Interviewer: The target is the putative Se/S carrier protein-like domain-containing protein from Clostridiaceae: MDFYLLVFKNTTDALVGEEDLKKHEIPHAVYPTPPQIIGSCGISMRFTETELPKVEERLEDGLMYKALYKLSKISIMKIKENEAS

The starting antibody Fv, with heavy (HC) and light (LC) chains each numbered sequentially, is: VH: QVQLVQSGAEVKKPGSSVKVSCKASGGTFNRYLISWVRQAPGQGLEYLGWINMYSLATKYNEKFKGRVTITADKSTSTAYMELSSLRSEDTAVYYCARNAILGDSLLLFGYWGQGTMVTVSS VL: DVVMTQSPLSLPVTLGQPASISCRSSQSLLDSNGDNQLYWFQQRPGQSPRRLIYKGSYRRSGVPDRFSGSGSGTDFTLKISRVEAEDVGVYYCMQGIQEPYTFGQGTKLEIK

Modelled complex:
């Protein structure tokens, strides 16, 4: 089962991100960041393909994040990276 | 917050050229395109083309047959649209707008500039 | 070029009543990801266009929930459940499936 992770550089960004997703009524779950993804906050926001367009709108509107990954049973693939640093 | 600020109104003679600027500020540093759209008085919206603000690649609506040139200055986050060989029917408000590049997908026209009136008259 | 056809072009509505705007494309707007590349914009008098609906049915944050988009493929509808005075303006659909991006003719919504 494929899902997506919105990954953050630090805990503050992760908490702001979770509050933003809640405010915009976007279904998500808190998910432990896989250890293969280094240099990031240990918590991420998980969501499914159904929610992807609404999450993308949040990114368009300036939500701070580090990267967006797609996870499957066999792979972890980075699909977006925020250039703000 | 993302903001697009355009240069001021212009009055031009037929046969001349106009160059409109669009400065982008605020928001995240996601990759994006700046697109140009115009609206003649009392008329609808017409797409002109875009520039990728990261790669500087461009693409144009072929209807304008090479009269439109879109450029950018990455250091100032400013895109420019130049329309040459102006005619009276080019009188319009010219808008810039931002298309977000989100991996292999786009989210189109999320932010718009305030518009620049270009009047072509003899 | 993909042709976008809106109806009606003029839409006088009584305050508090529903409004519906149709948009039809000359070819399917469904992309390889399963998304309809159809957008709705509102242009209030004297203002720049504002995106209301993206990808057919997704309402942009900050847009009132009385606005909804529906449809798929070639036939799309923008609905306003209860029209308010601030809704006066011109509404445009736009296809994003292939360049050049093209807009419908616009629907002028007025309070009668």
């Amino acid at each position: 089962m494929d899902f997506y992770l919105l990954v953050f550089k630090n805990t503050t960004d992760a908490l702001v991100g979770e509050e933003d997703l809640k405010k915009h009524e976007i279904p998500h779950a808190v998910y432990p960041t896989p250890p293969q993804i280094i240099g990031s906050c240990g918590i991420s926001m998980r969501f499914t393909e159904t929610e992807l367009p609404k999450v993308e709108e949040r990114l368009e509107d300036g939500l701070m994040y580090k990267a967006l990954y797609k996870l499957s049973k066999i792979s972890i693939m980075k699909i977006k990276e925020n250039e703000a640093s | 917050q993302v903001q697009l600020v355009q240069s001021g109104a212009e009055v031009k003679k037929p046969g001349s050229s106009v160059k409109v600027s669009c400065k982008a500020s605020g928001g995240t540093f996601n990759r994006y395109l700046i697109s140009w759209v115009r609206q003649a008085p009392g008329q609808g919206l017409e797409y002109l083309g875009w520039i990728n603000m990261y790669s500087l690649a461009t693409k144009y609506n072929e209807k304008f047959k090479g009269r439109v040139t879109i450029t950018a200055d990455k250091s100032t986050s400013t895109a420019y649209m130049e329309l040459s060989s102006l005619r009276s029917e080019d009188t319009a408000v010219y808008y810039c707008a931002r298309n977000a590049i989100l991996g292999d997908s786009l989210l189109l026209f999320g932010y718009w500039g305030q518009g620049t009136m270009v009047t072509v008259s003899s | 070029d993909v042709v976008m056809t809106q109806s009606p072009l003029s839409l006088p509505v009584t305050l508090g009543q529903p409004a519906s705007i149709s948009c039809r494309s000359s070819q399917s707007l469904l992309d390889s990801n399963g998304d309809n590349q159809l957008y709705w914009f509102q242009q209030r008098p004297g203002q720049s266009p504002r995106r209301l609906i993206y990808k057919g049915s997704y309402r942009r944050s900050g847009v009132p929930d009385r606005f909804s988009g529906s449809g798929s493929g070639t036939d799309f509808t923008l609905k306003i459940s209860r029209v308010e005075a601030e809704d006066v303006g011109v509404y445009y659909c736009m296809q994003g499936i292939q360049e050049p991006y093209t807009f419908g003719q616009g629907t002028k919504l007025e309070i009668k």

Designer: All structures and binding effects discussed here are predicted, not measured.

Interviewer: The first variant changes LC Arg60, which forms a salt bridge with target Asp61, to Tyr. Is it expected to bind less well than the starting design?

Designer: Yes, its predicted binding is far weaker. No reliable pose emerges, but Tyr lacks the positive charge that pairs with this acidic part of the target, a likely cause. The start remains our template, the best design so far.

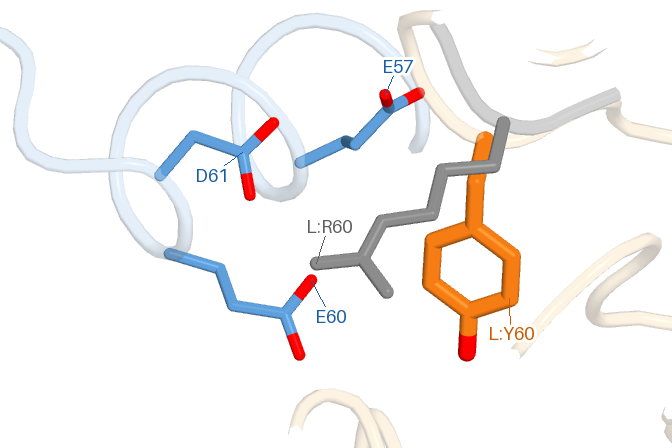
LC Arg60 to Tyr is overlaid on the template pose, with the old side chain gray, the new one orange, and target Glu57, Glu60 and Asp61 blue. Here and below, any dashes link polar atoms that lie close in one sampled model; the text goes by what most predictions agree on, which may be fewer bonds.

Interviewer: HC Leu102, in CDR-H3, rests against target Glu56 and Lys80. Would Leu102 to Lys change binding?

Designer: Yes, it is predicted to weaken it. The new contacts are uncertain. Leu probably covers the carbon stretches of those charged side chains, whereas Lys would bring a like charge close to target Lys80.

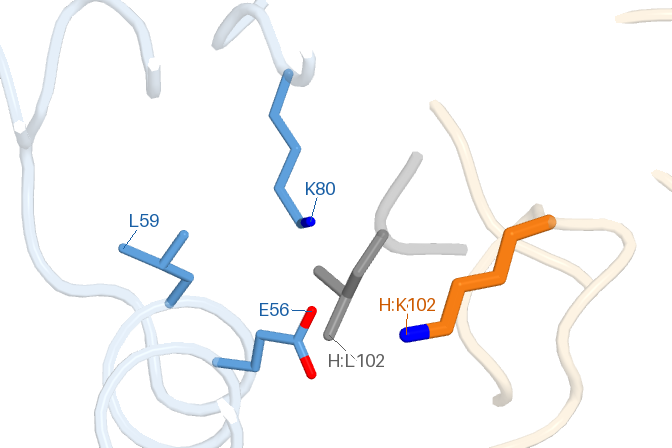
HC Leu102 to Lys is overlaid on the template pose beside target Glu56, Leu59 and Lys80.

Interviewer: HC Thr28 touches target Gly62. Does Thr28 to Leu, together with HC Leu102 to Asp, compromise recognition?

Designer: Yes, predicted recognition suffers, and the binder's placement is unclear. A short, charged Asp may be a poor substitute for Leu's packing, but either mutation could be responsible.

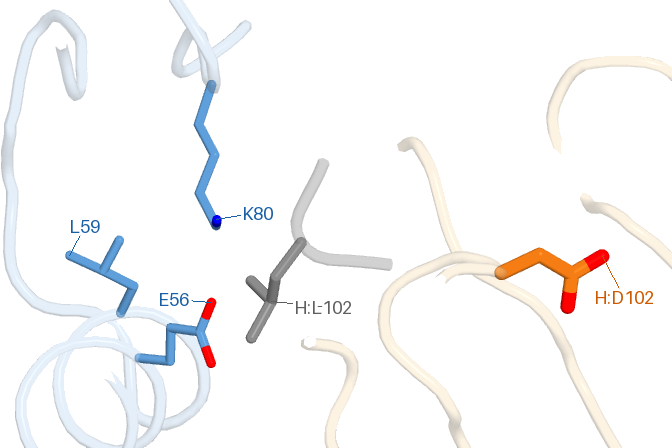
HC Leu102 to Asp is overlaid on the template pose near target Glu56, Leu59 and Lys80.

Interviewer: HC Leu107 lies against target Glu60. Would a Leu107 to Lys variant outcompete the template?

Designer: No, it is expected to lose. Without a dependable pose I can only infer that nonpolar packing matters more here than an added charge, especially as LC Arg51 already pairs with that glutamate.

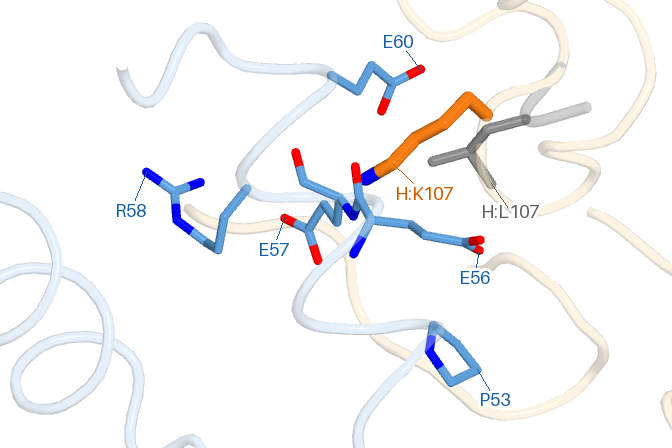
HC Leu107 to Lys is placed on the template pose beside target Glu56, Glu57 and Glu60.

Interviewer: Take HC Leu102 to Ile with LC Tyr58 to His. That Tyr leans on target Pro53 and Lys54. Is this variant expected to bind less well?

Designer: Yes, its predicted binding is weaker, with the geometry unresolved. Ile branches closer to the backbone and His has a smaller ring, so either could loosen the fit.

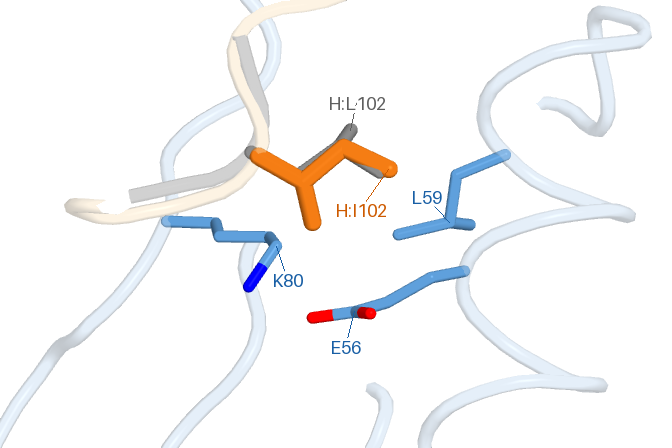
HC Leu102 to Ile is placed on the template pose near target Glu56, Leu59 and Lys80.

Interviewer: Would HC Leu107 to Tyr plus LC Arg60 to Ala make a difference? The original residues contact target Glu60 and Asp61, respectively.

Designer: Yes, computed binding is much weaker, and no clear pose results. Ala cannot form the salt bridge, echoing the earlier loss of this Arg, though the bulkier Tyr may also contribute.

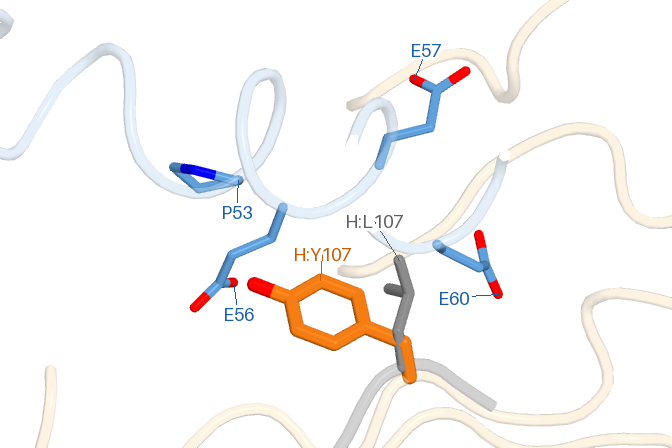
HC Leu107 to Tyr is overlaid on the template pose beside target Glu56, Glu57 and Glu60.

Interviewer: Does HC Leu102 to Tyr with HC Leu107 to His compromise recognition? Between them, these leucines cover target Glu56, Glu60 and Lys80.

Designer: Yes, severely, according to the prediction. I cannot assign new contacts. Polar rings may fit badly where the leucines sit, but their separate effects are unknown.

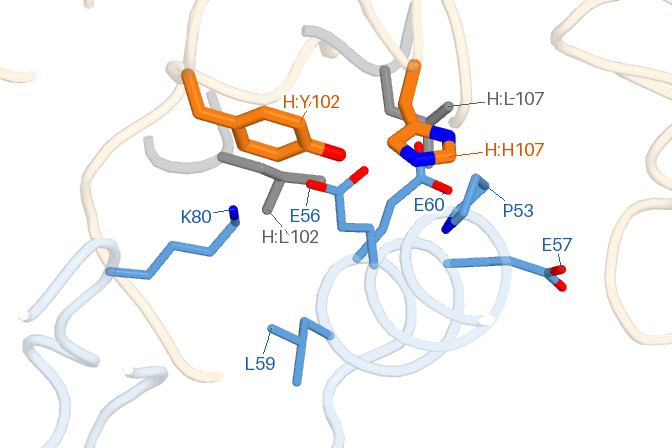
HC Leu102 to Tyr and Leu107 to His are overlaid on the template pose near target Glu56, Glu60 and Lys80.

Interviewer: HC Gly103 only grazes target Ile79 and Lys80. Would Gly103 to Ser outcompete the template?

Designer: No, it is predicted to lose. Such slight contact doesn't explain why, and the variant's pose is uncertain. Perhaps the loop needs a backbone shape that Gly adopts most easily.

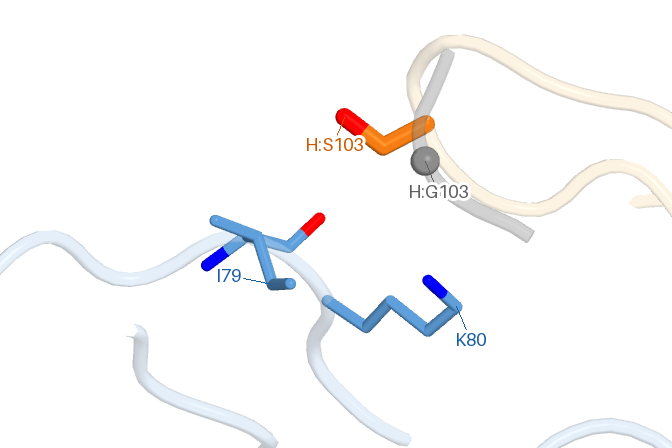
HC Gly103 to Ser is placed on the template pose beside target Ile79 and Lys80.

Interviewer: LC Asp35, in CDR-L1, makes no lasting contact with the target. Is the Asp35 to Arg variant expected to bind less well than the template?

Designer: No, it is predicted to bind better, and this becomes the template. Arg forms a salt bridge with target Glu49, hydrogen bonds to its backbone and lies against target Pro53. LC Tyr58 also gains a hydrogen bond to the backbone of target Thr50, though some contacts disappear, including the LC Lys55 salt bridge to target Glu56. The likely benefit is that a longer side chain reaches a patch where Asp is too short and has an unsuitable charge.

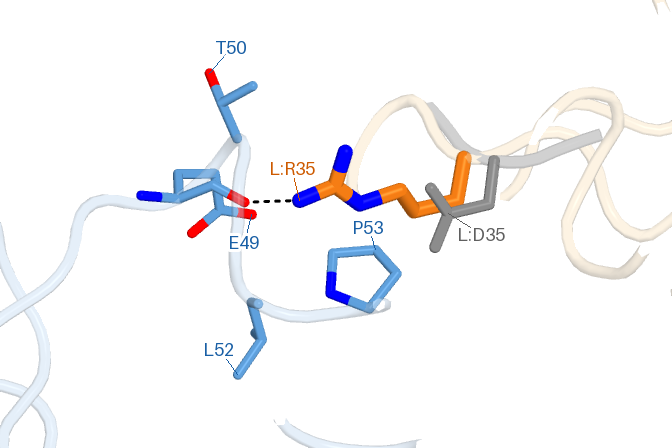
LC Asp35 to Arg is shown with target Glu49, Thr50 and Pro53.

Interviewer: LC Tyr54, a framework residue, touches target Pro53 and hydrogen bonds to target Glu57. Would LC Tyr54 to Arg with HC Leu102 to Trp alter binding?

Designer: Yes, it is predicted to be far weaker, with no trustworthy pose. Arg may fail to reproduce the ring's fit against the helix, Trp may be too large, or both.

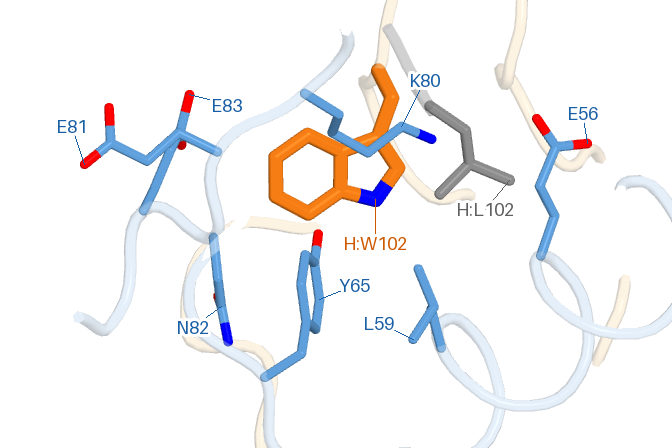
HC Leu102 to Trp is shown with target Glu56, Leu59, Tyr65 and Lys80.

Interviewer: LC Arg35 now engages target Glu49 and Pro53. Does Arg35 to Asn compromise recognition?

Designer: Yes, modelled recognition is poorer. Asn merely brushes target Pro53 and no longer holds Glu49, while LC Tyr58 loses its bond to target Thr50. The LC Lys55 salt bridge returns but apparently cannot compensate. This suggests that position 35 needs reach, beyond simply avoiding a negative charge.

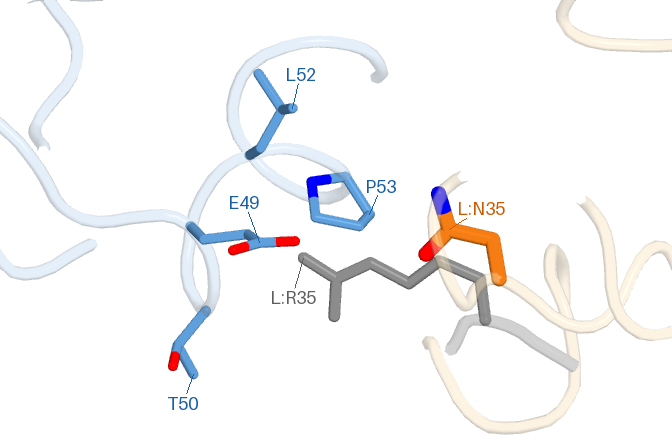
LC Arg35 to Asn appears beside target Glu49, Thr50 and Pro53.

Interviewer: Back at the contact with target Glu56 and Lys80, would HC Leu102 to Phe outcompete the template?

Designer: Plausibly not; they are predicted to be evenly matched, so the template keeps Leu. Phe retains both contacts and adds target Leu59, but HC Ser105 loses its hydrogen bond to target Glu56. The gain and loss may cancel.

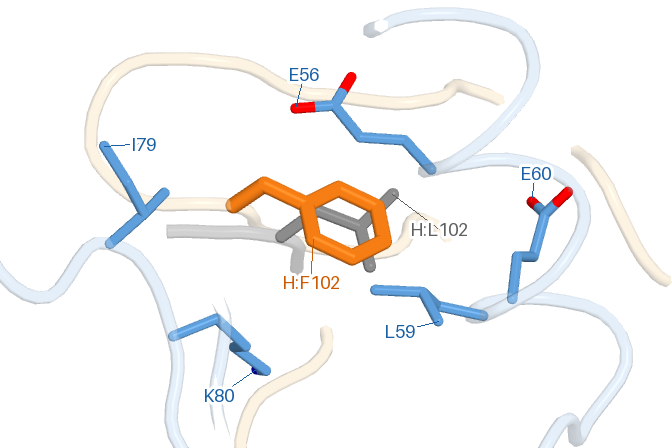
HC Leu102 to Phe appears beside target Glu56, Leu59 and Lys80.

Interviewer: Now combine HC Leu102 to Phe with HC Phe29 to Asp. In the template, Phe29 rests on target Lys80. Would this variant be expected to bind less well?

Designer: No, its predicted binding is better, and both mutations carry forward. HC Asp29 forms a salt bridge with target Lys80, and HC Gly103 gains a backbone-to-backbone hydrogen bond with target Ile79, although a few hydrogen bonds elsewhere are lost. Since Phe102 alone is neutral, the new charge pair probably drives the gain, perhaps with help from the ring.

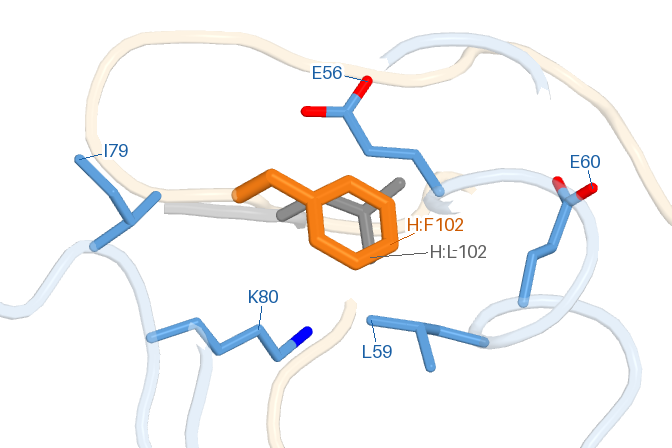
HC Leu102 to Phe is shown with target Glu56, Leu59, Ile79 and Lys80.

Interviewer: HC Thr28 now touches target Gly62 and Met64, and HC Gly103 has that backbone bond. Would Thr28 to Ser with Gly103 to Tyr bind any differently?

Designer: Yes, more weakly in the prediction. Ser hydrogen bonds to target Asn82 but gives up Thr's packing. Tyr keeps the backbone bond and contacts target Met77 and Ile79. Losing either Thr's methyl group or Gly's flexibility could outweigh those additions.

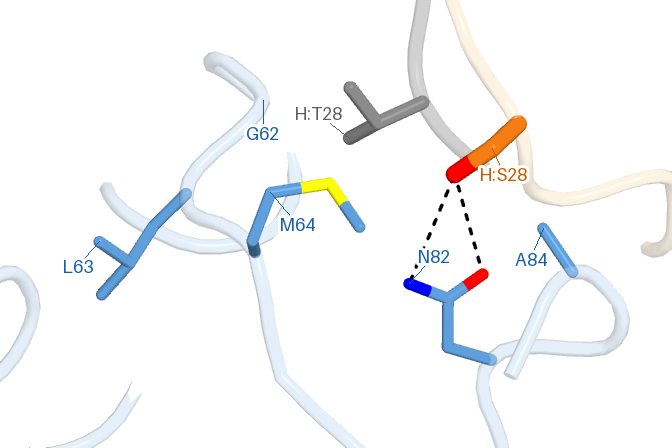
HC Thr28 to Ser appears with target Gly62, Met64 and Asn82.

Interviewer: Does HC Gly103 to Lys with LC Arg35 to Tyr compromise recognition? That alters the residue bonded to target Ile79 and the one paired with target Glu49.

Designer: Yes, recognition is predicted to decline. Lys keeps the backbone bond and touches target Met77 and Ile79. Tyr hydrogen bonds to target Glu49 and packs against it and Pro53, without the salt bridge. With salt bridges returning elsewhere, the contacts don't clearly explain the decline.

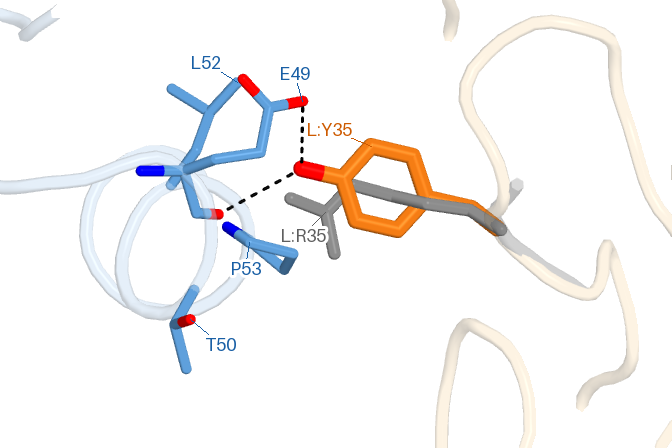
LC Arg35 to Tyr is shown with target Glu49, Thr50 and Pro53.

Interviewer: HC Arg31 forms a salt bridge with target Glu83, and its backbone bonds to target Lys80. Would Arg31 to Asn with LC Arg35 to Tyr outcompete the template?

Designer: Yes, it is expected to, and both mutations join the template. Asn loses the salt bridge but keeps the backbone bond, while HC Tyr54 now settles against target Glu83. LC Tyr35 preserves the bond to the target Glu49 backbone and the packing on Glu49 and Pro53. LC Lys55 touches target Pro53 and pairs with Glu56 again. Better packing may repay the lost charges, but Tyr35 occurs in both a losing and a winning pair, and neither mutation here is tested alone.

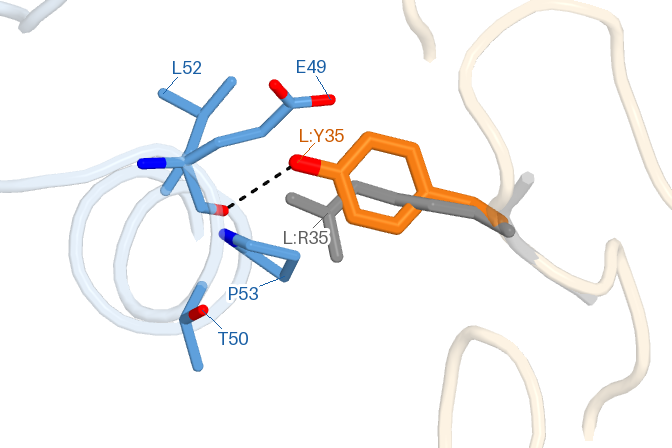
LC Arg35 to Tyr appears beside target Glu49, Leu52 and Pro53.

Interviewer: With HC Tyr54 against target Glu83, is a Tyr54 to Phe variant expected to bind less well?

Designer: No, its predicted binding is comparable, and the template keeps Tyr. Phe makes the same contact, suggesting that the hydroxyl adds little.

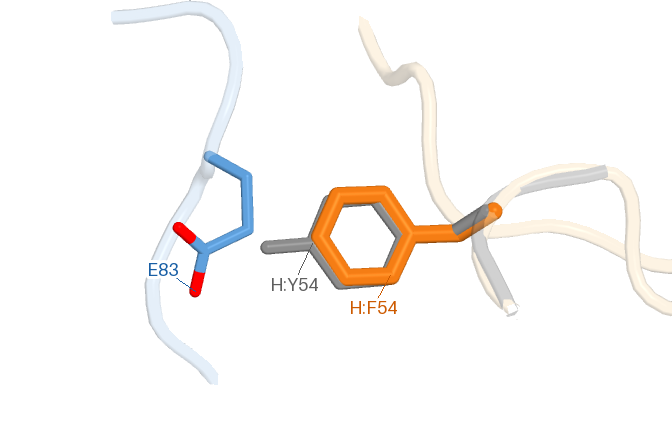
HC Tyr54 to Phe is shown with target Glu83.

Interviewer: Which design is best overall?

Designer: The one carrying HC Phe29 to Asp, Arg31 to Asn and Leu102 to Phe, plus LC Asp35 to Tyr. It has a confidently modelled interface and is predicted to bind far better than the start: VH: QVQLVQSGAEVKKPGSSVKVSCKASGGTDNNYLISWVRQAPGQGLEYLGWINMYSLATKYNEKFKGRVTITADKSTSTAYMELSSLRSEDTAVYYCARNAIFGDSLLLFGYWGQGTMVTVSS VL: DVVMTQSPLSLPVTLGQPASISCRSSQSLLDSNGYNQLYWFQQRPGQSPRRLIYKGSYRRSGVPDRFSGSGSGTDFTLKISRVEAEDVGVYYCMQGIQEPYTFGQGTKLEIK

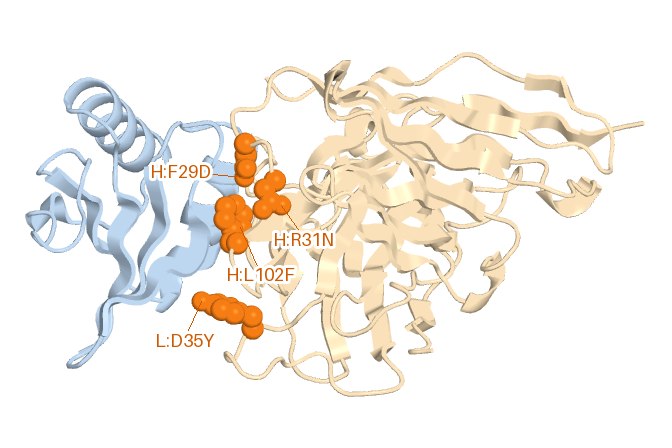
The final complex has the target in pale blue and the binder in pale orange, with side chains that differ from the start as orange spheres.

Interviewer: What does this target want from a binder?

Designer: Along its acidic helix, the predictions favor nonpolar and aromatic packing: Leu or Phe at HC 102, Leu at HC 107, and Tyr at LC 54 and 58, although those tyrosines are only tested in double mutations. LC 35 appears to need a side chain that reaches target Glu49 and Pro53, such as Arg, or Tyr when paired with HC Asn31. LC Arg51 and Lys55 supply charge partners for target Glu60 and Glu56. Keeping LC Arg60 is also favored, even though its salt bridge is absent from the final model.

At the target strand carrying Ile79 and Lys80, they favor Asp at HC 29 and backbone hydrogen bonds from HC Asn31, Ile101 and Gly103. Nearby, HC Thr28 and either Tyr or Phe at HC 54 add packing.

They disfavor replacing HC Gly103, putting short Asp or Asn at LC 35, and introducing Lys at HC 102 or 107, however acidic the neighboring surface looks.